# Editing a nanobody against a bacterial response regulator

Target, a bacterial response regulator: MTTATSGDRTLHILLIEDDEVDVMNVRRAFQKNHIANPLYVATNGLEGLEMLRNGAVPEGRRLVLLDLNLPKMNGIEFLRVLRADPELRTVSVVVLTTSADERDKIDAYNLNVAGYLLKPVTFINFVEVMATLNKYWTLVEMP

Starting nanobody (VHH): QVQLQESGGGLVQPGGSLRLSCAASGTITDDTSMGWYRQAPGKERELVASIGGGDKTKYAESVEGRFTISRDNVKNTLYLQMNSLKPEDTAMYYCRDYNTASWGQGTQVTVSS

The two are predicted to dock like this:
Amino acid sequence: MTTATSGDRTLHILLIEDDEVDVMNVRRAFQKNHIANPLYVATNGLEGLEMLRNGAVPEGRRLVLLDLNLPKMNGIEFLRVLRADPELRTVSVVVLTTSADERDKIDAYNLNVAGYLLKPVTFINFVEVMATLNKYWTLVEMP
Amino acid sequence: QVQLQESGGGLVQPGGSLRLSCAASGTITDDTSMGWYRQAPGKERELVASIGGGDKTKYAESVEGRFTISRDNVKNTLYLQMNSLKPEDTAMYYCRDYNTASWGQGTQVTVSS
């Protein structure tokens, strides 16, 4: 097994969020806690799709942190397009919510959301979600 | 926060060439993802070209074959070489850093006879 295999394990994180304060919260959580994963930022759903398709977010292991209240293409529309695209349908998505009640409403769309983060994003709630994703990735990793 | 400054725009005749530069205040590496966008009056801002990890590039169909995106990691500068310019290329051109969500202030390109 070559060292190129460990390079394939890098998780690239795309944040789709139009609120500068919310973006800053995510950056601060990453910086203060030495999270080295590459972070990419799109400010609406159309830009997010563009970045997944144009190589700005490298192919491989990708996670989208998605706010639903976005201009141009809202988060639900983004999810539907993502799941309908044969090249992107398996991309993991964590939805950023403003309340716990939103989870049930979003789950009813049946759009294969991997998890939820209650805003504001903090180190603690991000670590909890990443722990969940690590368990999910481990189960899916079977050769 | 990375600050971006575009330059190299101007007035040019159809068929001419320009090279746009975007100086970044932060470090550009082989893993930095960046792009050029343009916005004509009354239209939405649109992607012109992007460059991502591994120097993977993508171009809008309207500019493919005429424009070339590149970066110089020593100078922390993104470039757009624009050849065979047409009046429809007239727009304000913006540099985008996808990692930081930063935009430059733009440089005007005007193609007219």
């Amino acid at each position: 097994m070559t060292t190129a295999t460990s390079g394939d394990r890098t998780l690239h994180i795309l944040l789709i969020e139009d609120d500068e304060v919310d973006v800053m919260n995510v950056r601060r959580a990453f910086q203060k806690n030495h999270i080295a994963n590459p972070l990419y930022v799109a400010t609406n759903g159309l830009e997010g799709l563009e970045m997944l398709r144009n190589g700005a977010v490298p192919e491989g292991r990708r996670l989208v942190l998605l706010d639903l209240n976005l201009p141009k293409m809202n988060g639900i529309e983004f999810l539907r397009v993502l799941r309908a695209d044969p090249e992107l349908r398996t991309v993991s998505v964590v939805v950023l919510t403003t309340s716990a009640d939103e989870r049930d409403k979003i789950d009813a769309y049946n759009l294969n959301v991997a998890g939820y983060l209650l805003k504001p994003v903090t180190f603690i709630n991000f670590v909890e979600v990443m722990a969940t994703l690590n368990k999910y990735w481990t189960l899916v990793e079977m050769p | 926060q990375v600050q971006l400054q575009e330059s190299g725009g101007g007035l040019v005749q159809p068929g001419g060439s320009l090279r746009l530069s975007c100086a970044a205040s932060g470090t550009i590496t082989d893993d930095t993802s960046m792009g050029w966008y343009r916005q004509a009056p009354g239209k939405e801002r649109e992607l012109v070209a992007s460059i991502g990890g591994g120097d993977k590039t993508k171009y809008a169909e309207s500019v493919e074959g005429r424009f070339t995106i590149s970066r110089d990691n020593v100078k922390n500068t993104l470039y757009l070489q624009m050849n065979s310019l047409k009046p429809e290329d007239t727009a304000m051109y913006y540099c985008r850093d996808y990692n930081t969500a930063s935009w430059g202030q733009g440089t005007q390109v005007t193609v007219s006879s």

Numbering runs sequentially along each chain, so nanobody positions do not follow an antibody numbering scheme. The site on the target centered on a strand carrying Leu39, Tyr40 and Val41, a helix carrying Glu47, Glu50, Met51 and Arg53, and the following loop from Asn54 to Pro58. Around these lay Arg27 on another helix, His12 on a strand, and Pro38 in a loop.

The starting nanobody laid CDR3 along target Val41, placed CDR1 over Tyr40 and Ala56, and met Asn54 with CDR2, while its framework reached Glu50. Every structure and every effect on binding described here was computed, with nothing measured in a laboratory. Each variant was built on the best design so far, the incumbent, and compared with it.

## 1. S50N

S50N, in CDR2, scored above the starting design. Binder Ser50 had hydrogen-bonded to the side chain of target Asn54. Asn50 kept that bond and also reached the residue's backbone, although framework Leu47 lost contact with target Glu50. An amide extends farther than a hydroxyl and has separate donor and acceptor groups, which probably suited this polar loop. The variant became the incumbent.

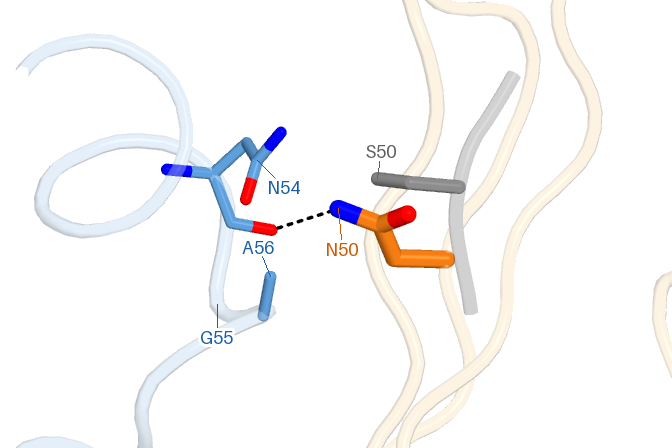
S50N beside target Asn54, Gly55 and Ala56, with the old side chain in gray, the new one in orange and target residues in blue. These views use one predicted model apiece and draw its polar contacts as dashes; the description keeps to bonds found in a majority of the models.

## 2. Y98N

Y98N, in CDR3, came out level in the prediction. Like Tyr98, Asn98 formed a backbone-to-backbone hydrogen bond with target Val41 and lay against Met51 and Ala56. Elsewhere, binder Asn50 exchanged its bond to the target Asn54 side chain for contact with Ala56. The aromatic ring was apparently dispensable here, but removing it offered no advantage, and Tyr98 stayed.

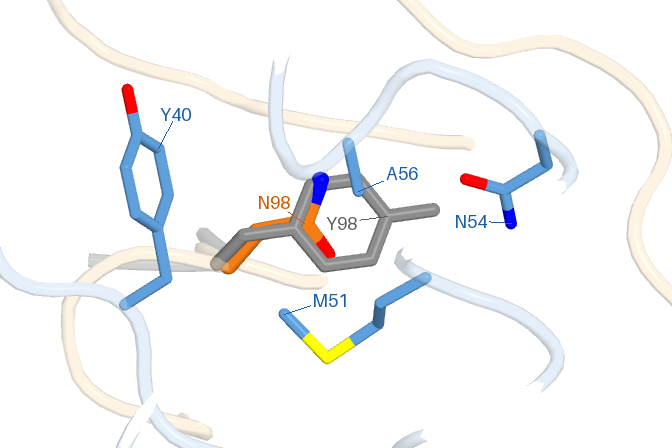
Y98N with target Tyr40, Met51, Asn54 and Ala56.

## 3. D31N and T100F

Together, D31N in CDR1 and T100F in CDR3 were predicted to improve binding. Binder Asp31 had lacked a consistent partner, whereas Asn31 rested against target Pro38. Thr100 had only grazed target Arg27, whereas Phe100 settled against it. Binder Arg96 lost its hydrogen bond to the target Val41 backbone.

A neutral amide is easier to bury than a carboxylate, and an aromatic ring offers arginine a broad surface, so either edit could have helped. Their contributions were not separated, and both were carried forward.

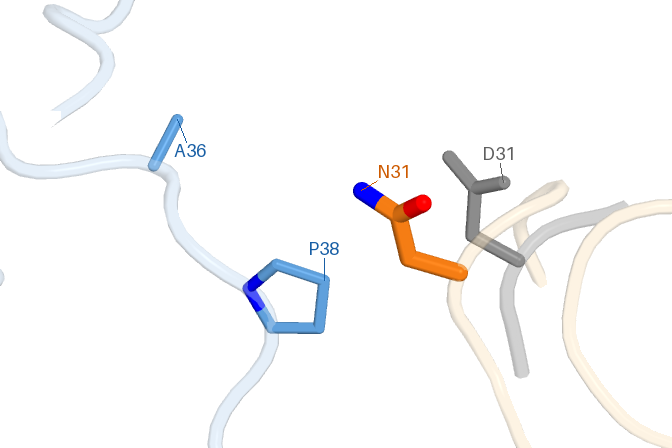
D31N with target Ala36 and Pro38.

## 4. K58N

K58N, in CDR2, left predicted binding about the same. Binder Lys58 had hydrogen-bonded to the backbone of target Arg53 and leaned on Asn54, while the shorter Asn58 bonded to the Asn54 backbone instead. Binder Arg96 regained its bond to target Val41, and binder Ser33 lost its packing against Ala56. The exchanges seem to have balanced out, and the incumbent was kept.

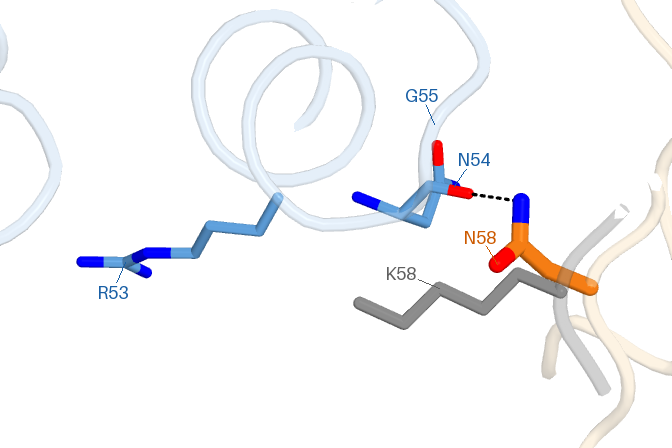
K58N with target Arg53, Asn54 and Gly55.

## 5. Y98M

Y98M scored far below the incumbent. Binder Tyr98 had paired with the backbone of target Val41 and covered Met51 and Ala56, but with Met98 the nanobody could not be placed reliably, leaving no new contacts to interpret. Methionine might seem a natural match for these nonpolar neighbors, yet polar asparagine had fared much better. Hydrophobicity alone evidently did not satisfy this position.

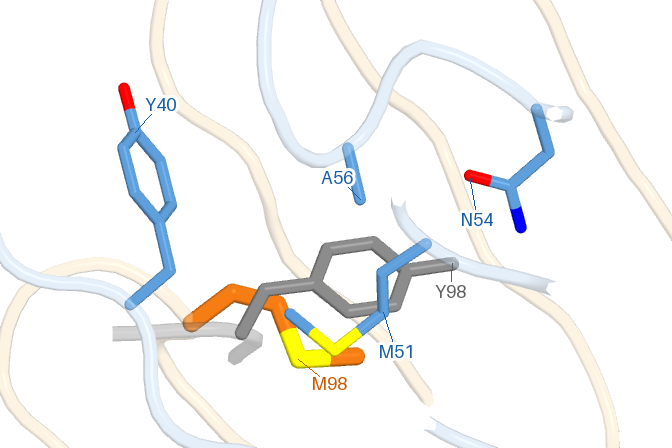
Y98M with target Tyr40, Met51, Asn54 and Ala56.

## 6. G53P

G53P, in CDR2, gave a predicted gain. Binder Gly53, having no side chain, had merely brushed target Pro58. The Pro53 ring sat against both Pro58 and His12, while binder Asn99 lost contact with target Tyr40. Proline probably helped by filling a small space at the edge of the site, and it may also have stiffened the loop. This variant became the incumbent.

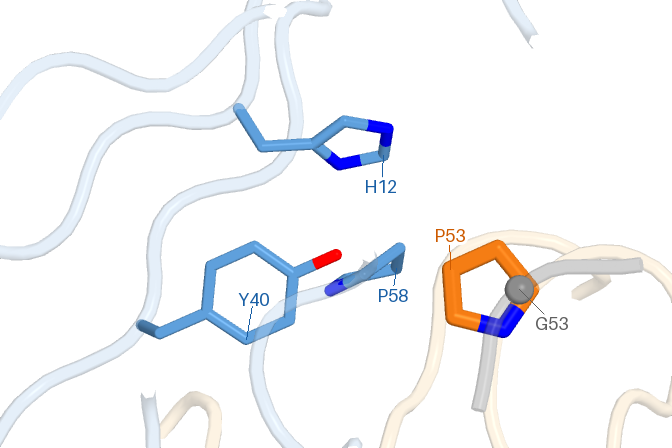
G53P with target His12, Tyr40 and Pro58.

## 7. K58N

K58N, now alongside Pro53, again made little difference to the prediction. Binder Lys58's bond to the target Arg53 backbone and its packing against Asn54 gave way to faint contact with Asn54 and Gly55. Binder Asn50 also lost its bond to the Asn54 side chain. That these losses cost so little suggests the lysine was a minor contributor, though it was retained.

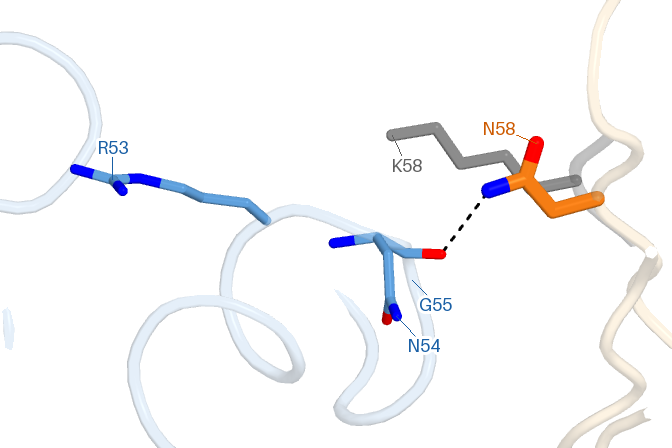
K58N with target Arg53, Asn54 and Gly55.

## 8. Y98I

Y98I was predicted to bind far worse. No dependable arrangement of the complex emerged to replace the one in which binder Tyr98 met target Val41, Met51 and Ala56. Isoleucine branches close to the backbone and might have crowded the pairing with Val41, but that would not explain the similar result for unbranched methionine. The edit was dropped.

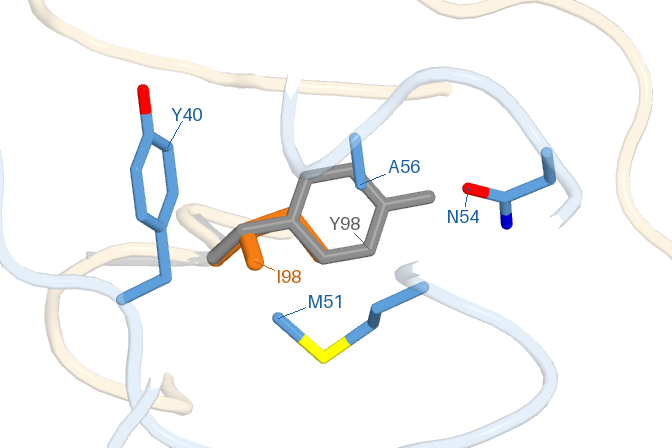
Y98I, laid onto the earlier design's pose, with target Tyr40, Met51, Asn54 and Ala56.

## 9. R96K and Y98D

The CDR3 pair R96K and Y98D produced a large predicted loss. In the incumbent, Arg96 formed salt bridges with target Glu47 and Glu50, and Tyr98 lay beside Val41, Met51 and Ala56. The variant's position on the target was too uncertain to assign contacts. Lysine keeps the charge but lacks arginine's broad guanidinium group, while aspartate would bring negative charge near an acidic helix. Either or both could have been responsible, and neither was kept.

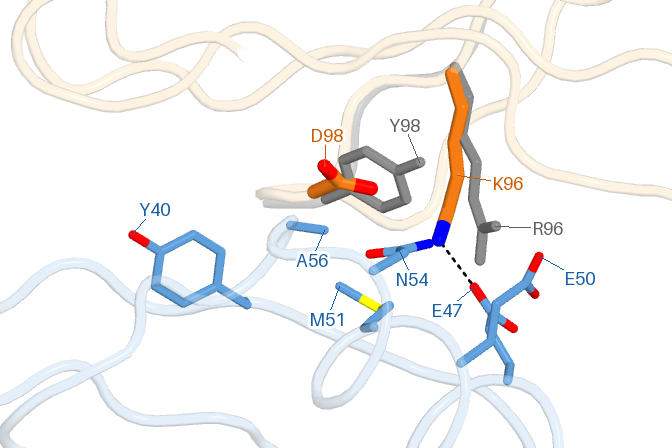
R96K and Y98D with target Tyr40, Glu47, Glu50, Met51 and Ala56.

## 10. S33A

With S33A, in CDR1, the prediction hardly moved. Binder Ser33 had touched target Tyr40 and hydrogen-bonded to the Ala56 backbone. Ala33 kept the Tyr40 contact but had no hydroxyl for the bond, while binder Asn31 gained a bond to the target Ala36 backbone. The hydroxyl was apparently either unimportant or compensated for. The incumbent kept its serine.

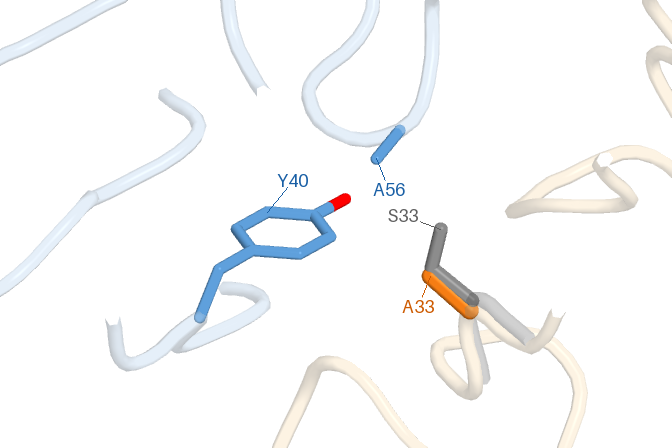
S33A with target Tyr40 and Ala56.

## 11. M34L and K58N

Combining M34L in CDR1 with K58N in CDR2 was neutral in the prediction. Neither Met34 nor Leu34 engaged the target consistently, as expected of a position that usually faces the nanobody's core. Binder Asn58 again only skimmed target Asn54 and Gly55, giving up the lysine's bond to the Arg53 backbone. Since K58N alone had been neutral, M34L probably did little too. Neither was adopted.

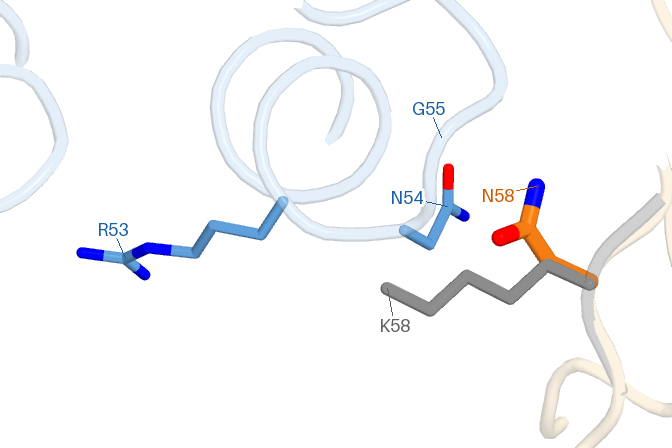
K58N with target Arg53, Asn54 and Gly55.

## 12. N99W

N99W, in CDR3, came out far behind in the prediction. Binder Asn99 had bonded through its backbone to target Arg27 and had also hydrogen-bonded to the Leu39 backbone. Trp99 kept the Arg27 bond and pressed against Arg27, Gln31 and Leu39, but lost the bond to Leu39.

Binder Asn50, Tyr98 and Phe100 picked up contacts too. However, framework Tyr37 let go of target Glu50 entirely, and binder Pro53 left target Pro58. The bulky indole may have gained local contact at the expense of the fit elsewhere. Asn99 stayed.

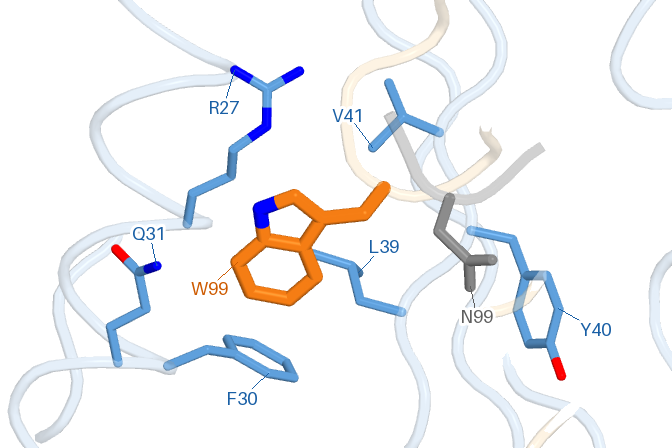
N99W with target Arg27, Gln31, Leu39 and Val41.

## 13. R96N

R96N was predicted to impair binding severely. Binder Arg96 had bridged target Glu47 and Glu50, whereas short, neutral Asn96 found no lasting partner, and the nanobody shifted. In the new position, binder Glu44 formed a salt bridge with target Lys72, and Phe100 met target Val41 and Glu47. Meanwhile, binder Asn31 left Pro38, Ser33 left Tyr40, and Asn50 lost its bond to the Asn54 side chain.

Made alone, this edit suggests that arginine's reach and charge helped hold the nanobody in register on the acidic helix. It was discarded.

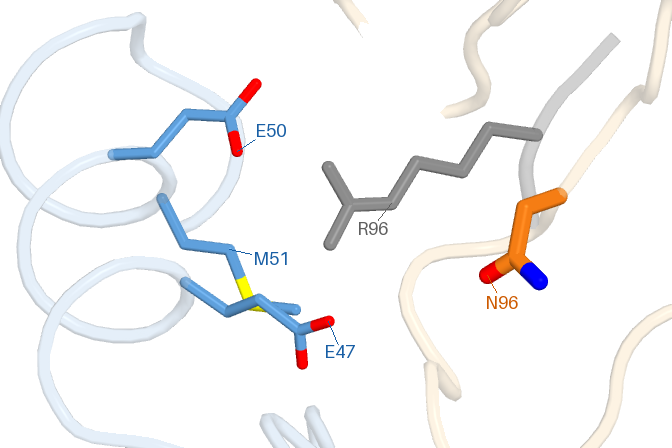
R96N with target Glu47, Glu50 and Met51.

## 14. Y98T

Y98T also scored far below the incumbent and was set aside. Binder Tyr98's contacts with target Val41, Met51 and Ala56 were replaced by no credible binding geometry. Threonine is small and polar, like the tolerated asparagine, so those properties were not sufficient either. The contacts do not explain why this position accepted only tyrosine and asparagine among the residues tried.

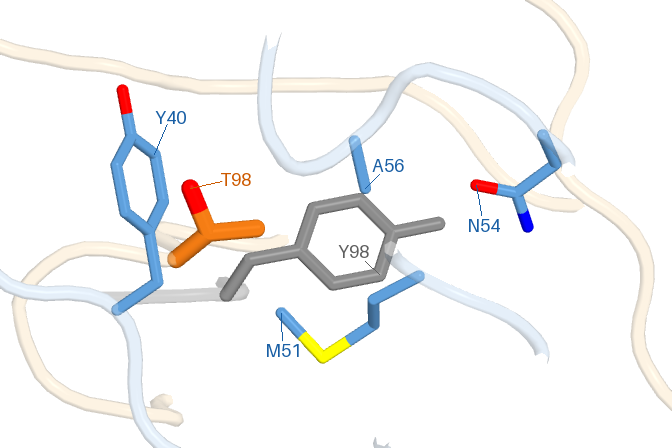
Y98T with target Tyr40, Met51, Asn54 and Ala56.

## 15. P53L

P53L, in CDR2, was predicted to bind worse. Where binder Pro53 had nestled against target His12 and Pro58, Leu53 made only glancing contact with His12. Binder Asn31 also lost target Pro38. With both glycine and leucine behind proline, the likely advantage was its compact shape or backbone constraint, rather than added nonpolar bulk. Pro53 remained.

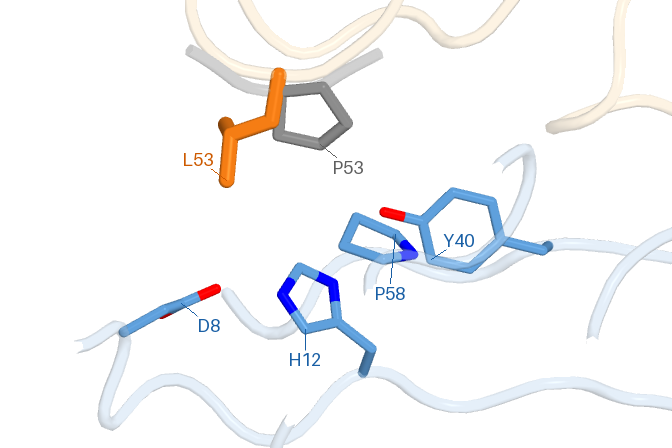
P53L with target Asp8, His12, Tyr40 and Pro58.

## 16. N50S and F100T

N50S and F100T, which restored the starting residues at these positions, brought a large predicted loss. Binder Ser50 bonded to the backbone of target Asn54 but no longer to its side chain, and Thr100 had little of the phenylalanine's contact with target Arg27. Binder Arg96 lost its salt bridge to Glu50, while Tyr98 gained a bond to Asn54 and Asn99 touched Tyr40.

The result agreed with the earlier gains, but could not show how much each reversal cost. The incumbent stood.

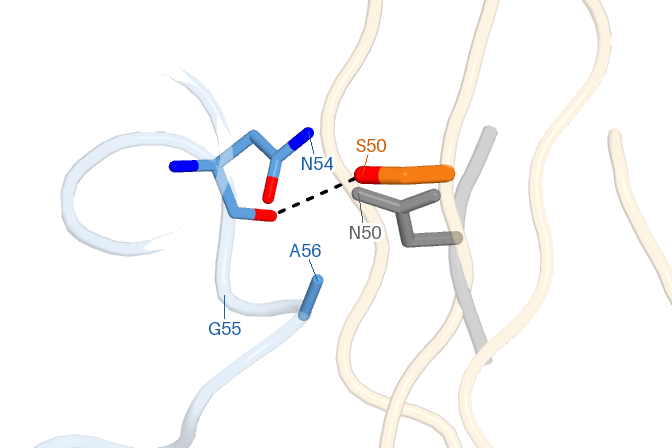
N50S with target Asn54, Gly55 and Ala56.

## 17. N50P

N50P fell far behind in the prediction. Binder Pro50 still touched target Asn54, but could not reproduce asparagine's hydrogen bonds to its backbone and side chain. Binder Lys58 lost target Arg53 and Asn54, and Arg96 lost Glu50. New contacts from binder Arg96 to the Val41 backbone and from Asn99 to Tyr40 did not compensate. Position 50 seems to have rewarded hydrogen bonding, and proline may also have distorted the strand it sat in. Asn50 was retained.

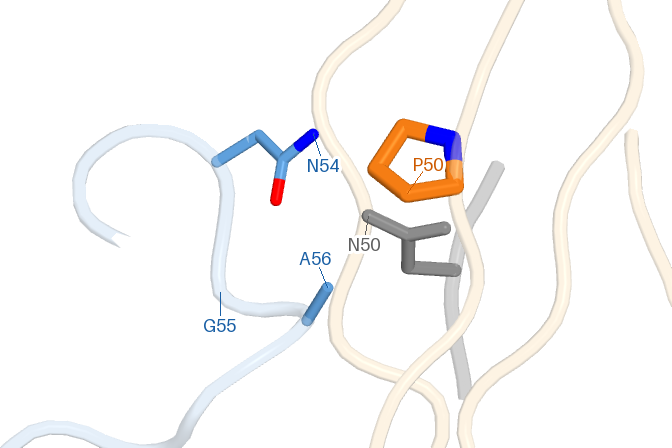
N50P with target Asn54, Gly55 and Ala56.

## 18. N99S and F100W

The CDR3 edits N99S and F100W together scored far below the incumbent. Locally, little changed: Ser99 preserved the bonds to target Arg27 and the Leu39 backbone, and Trp100 lay against Arg27 as phenylalanine had. Farther away, binder Tyr37 and Arg96 both lost target Glu50, although Arg96 gained a bond to the Val41 backbone. Detachment from Glu50 may account for the loss, but it cannot be assigned to either edit. Neither was carried forward.

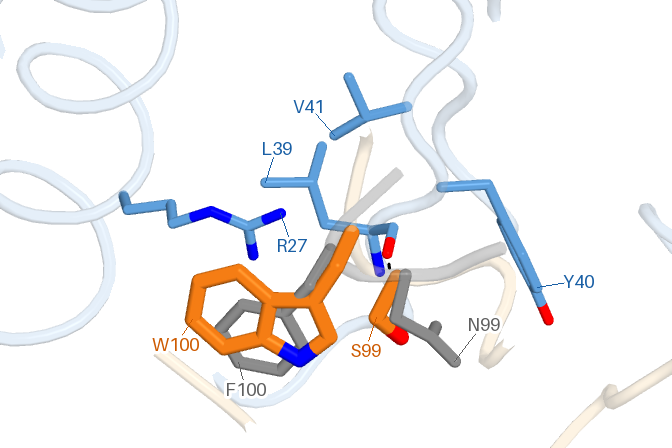
N99S and F100W with target Arg27, Leu39, Tyr40 and Val41.

## The best design and what the target favors

The best design was variant 6, carrying D31N, S50N, G53P and T100F. It was predicted to bind far better than the starting nanobody, with a confidently modelled interface.

Its sequence: QVQLQESGGGLVQPGGSLRLSCAASGTITDNTSMGWYRQAPGKERELVANIGPGDKTKYAESVEGRFTISRDNVKNTLYLQMNSLKPEDTAMYYCRDYNFASWGQGTQVTVSS

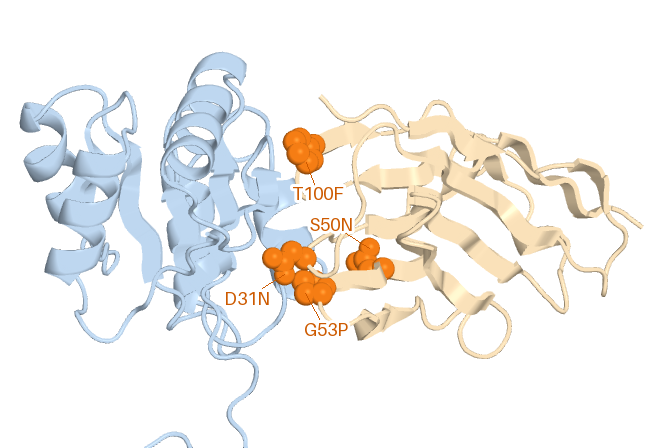
The whole final complex, with the target in pale blue, the binder in pale orange and the side chains that differ from the start as orange spheres.

At the center, the predictions favor binder Arg96 facing target Glu47 and Glu50, with framework Tyr37 also holding Glu50. Beside it, binder position 98 pairs with the Val41 backbone and covers Met51 and Ala56, and should be tyrosine or asparagine. In CDR2, they favor a hydrogen-bonding amide at position 50 for target Asn54, and a compact proline at 53 for target His12 and Pro58.

Toward the edges, they favor binder Asn99 bonded to target Arg27 and Leu39, with Phe100 against Arg27 and Asn31 against Pro38, though these last two were only shown to help as a pair. Binder positions 33, 34 and 58 tolerated the replacements tried.

The predictions argue against a short neutral residue at binder position 96; methionine, isoleucine or threonine at 98; proline at 50; leucine at 53; and tryptophan at 99. They also argue against loosening the hold on target Glu50 through Arg96 or Tyr37, which repeatedly accompanied large predicted losses even when new contacts formed elsewhere.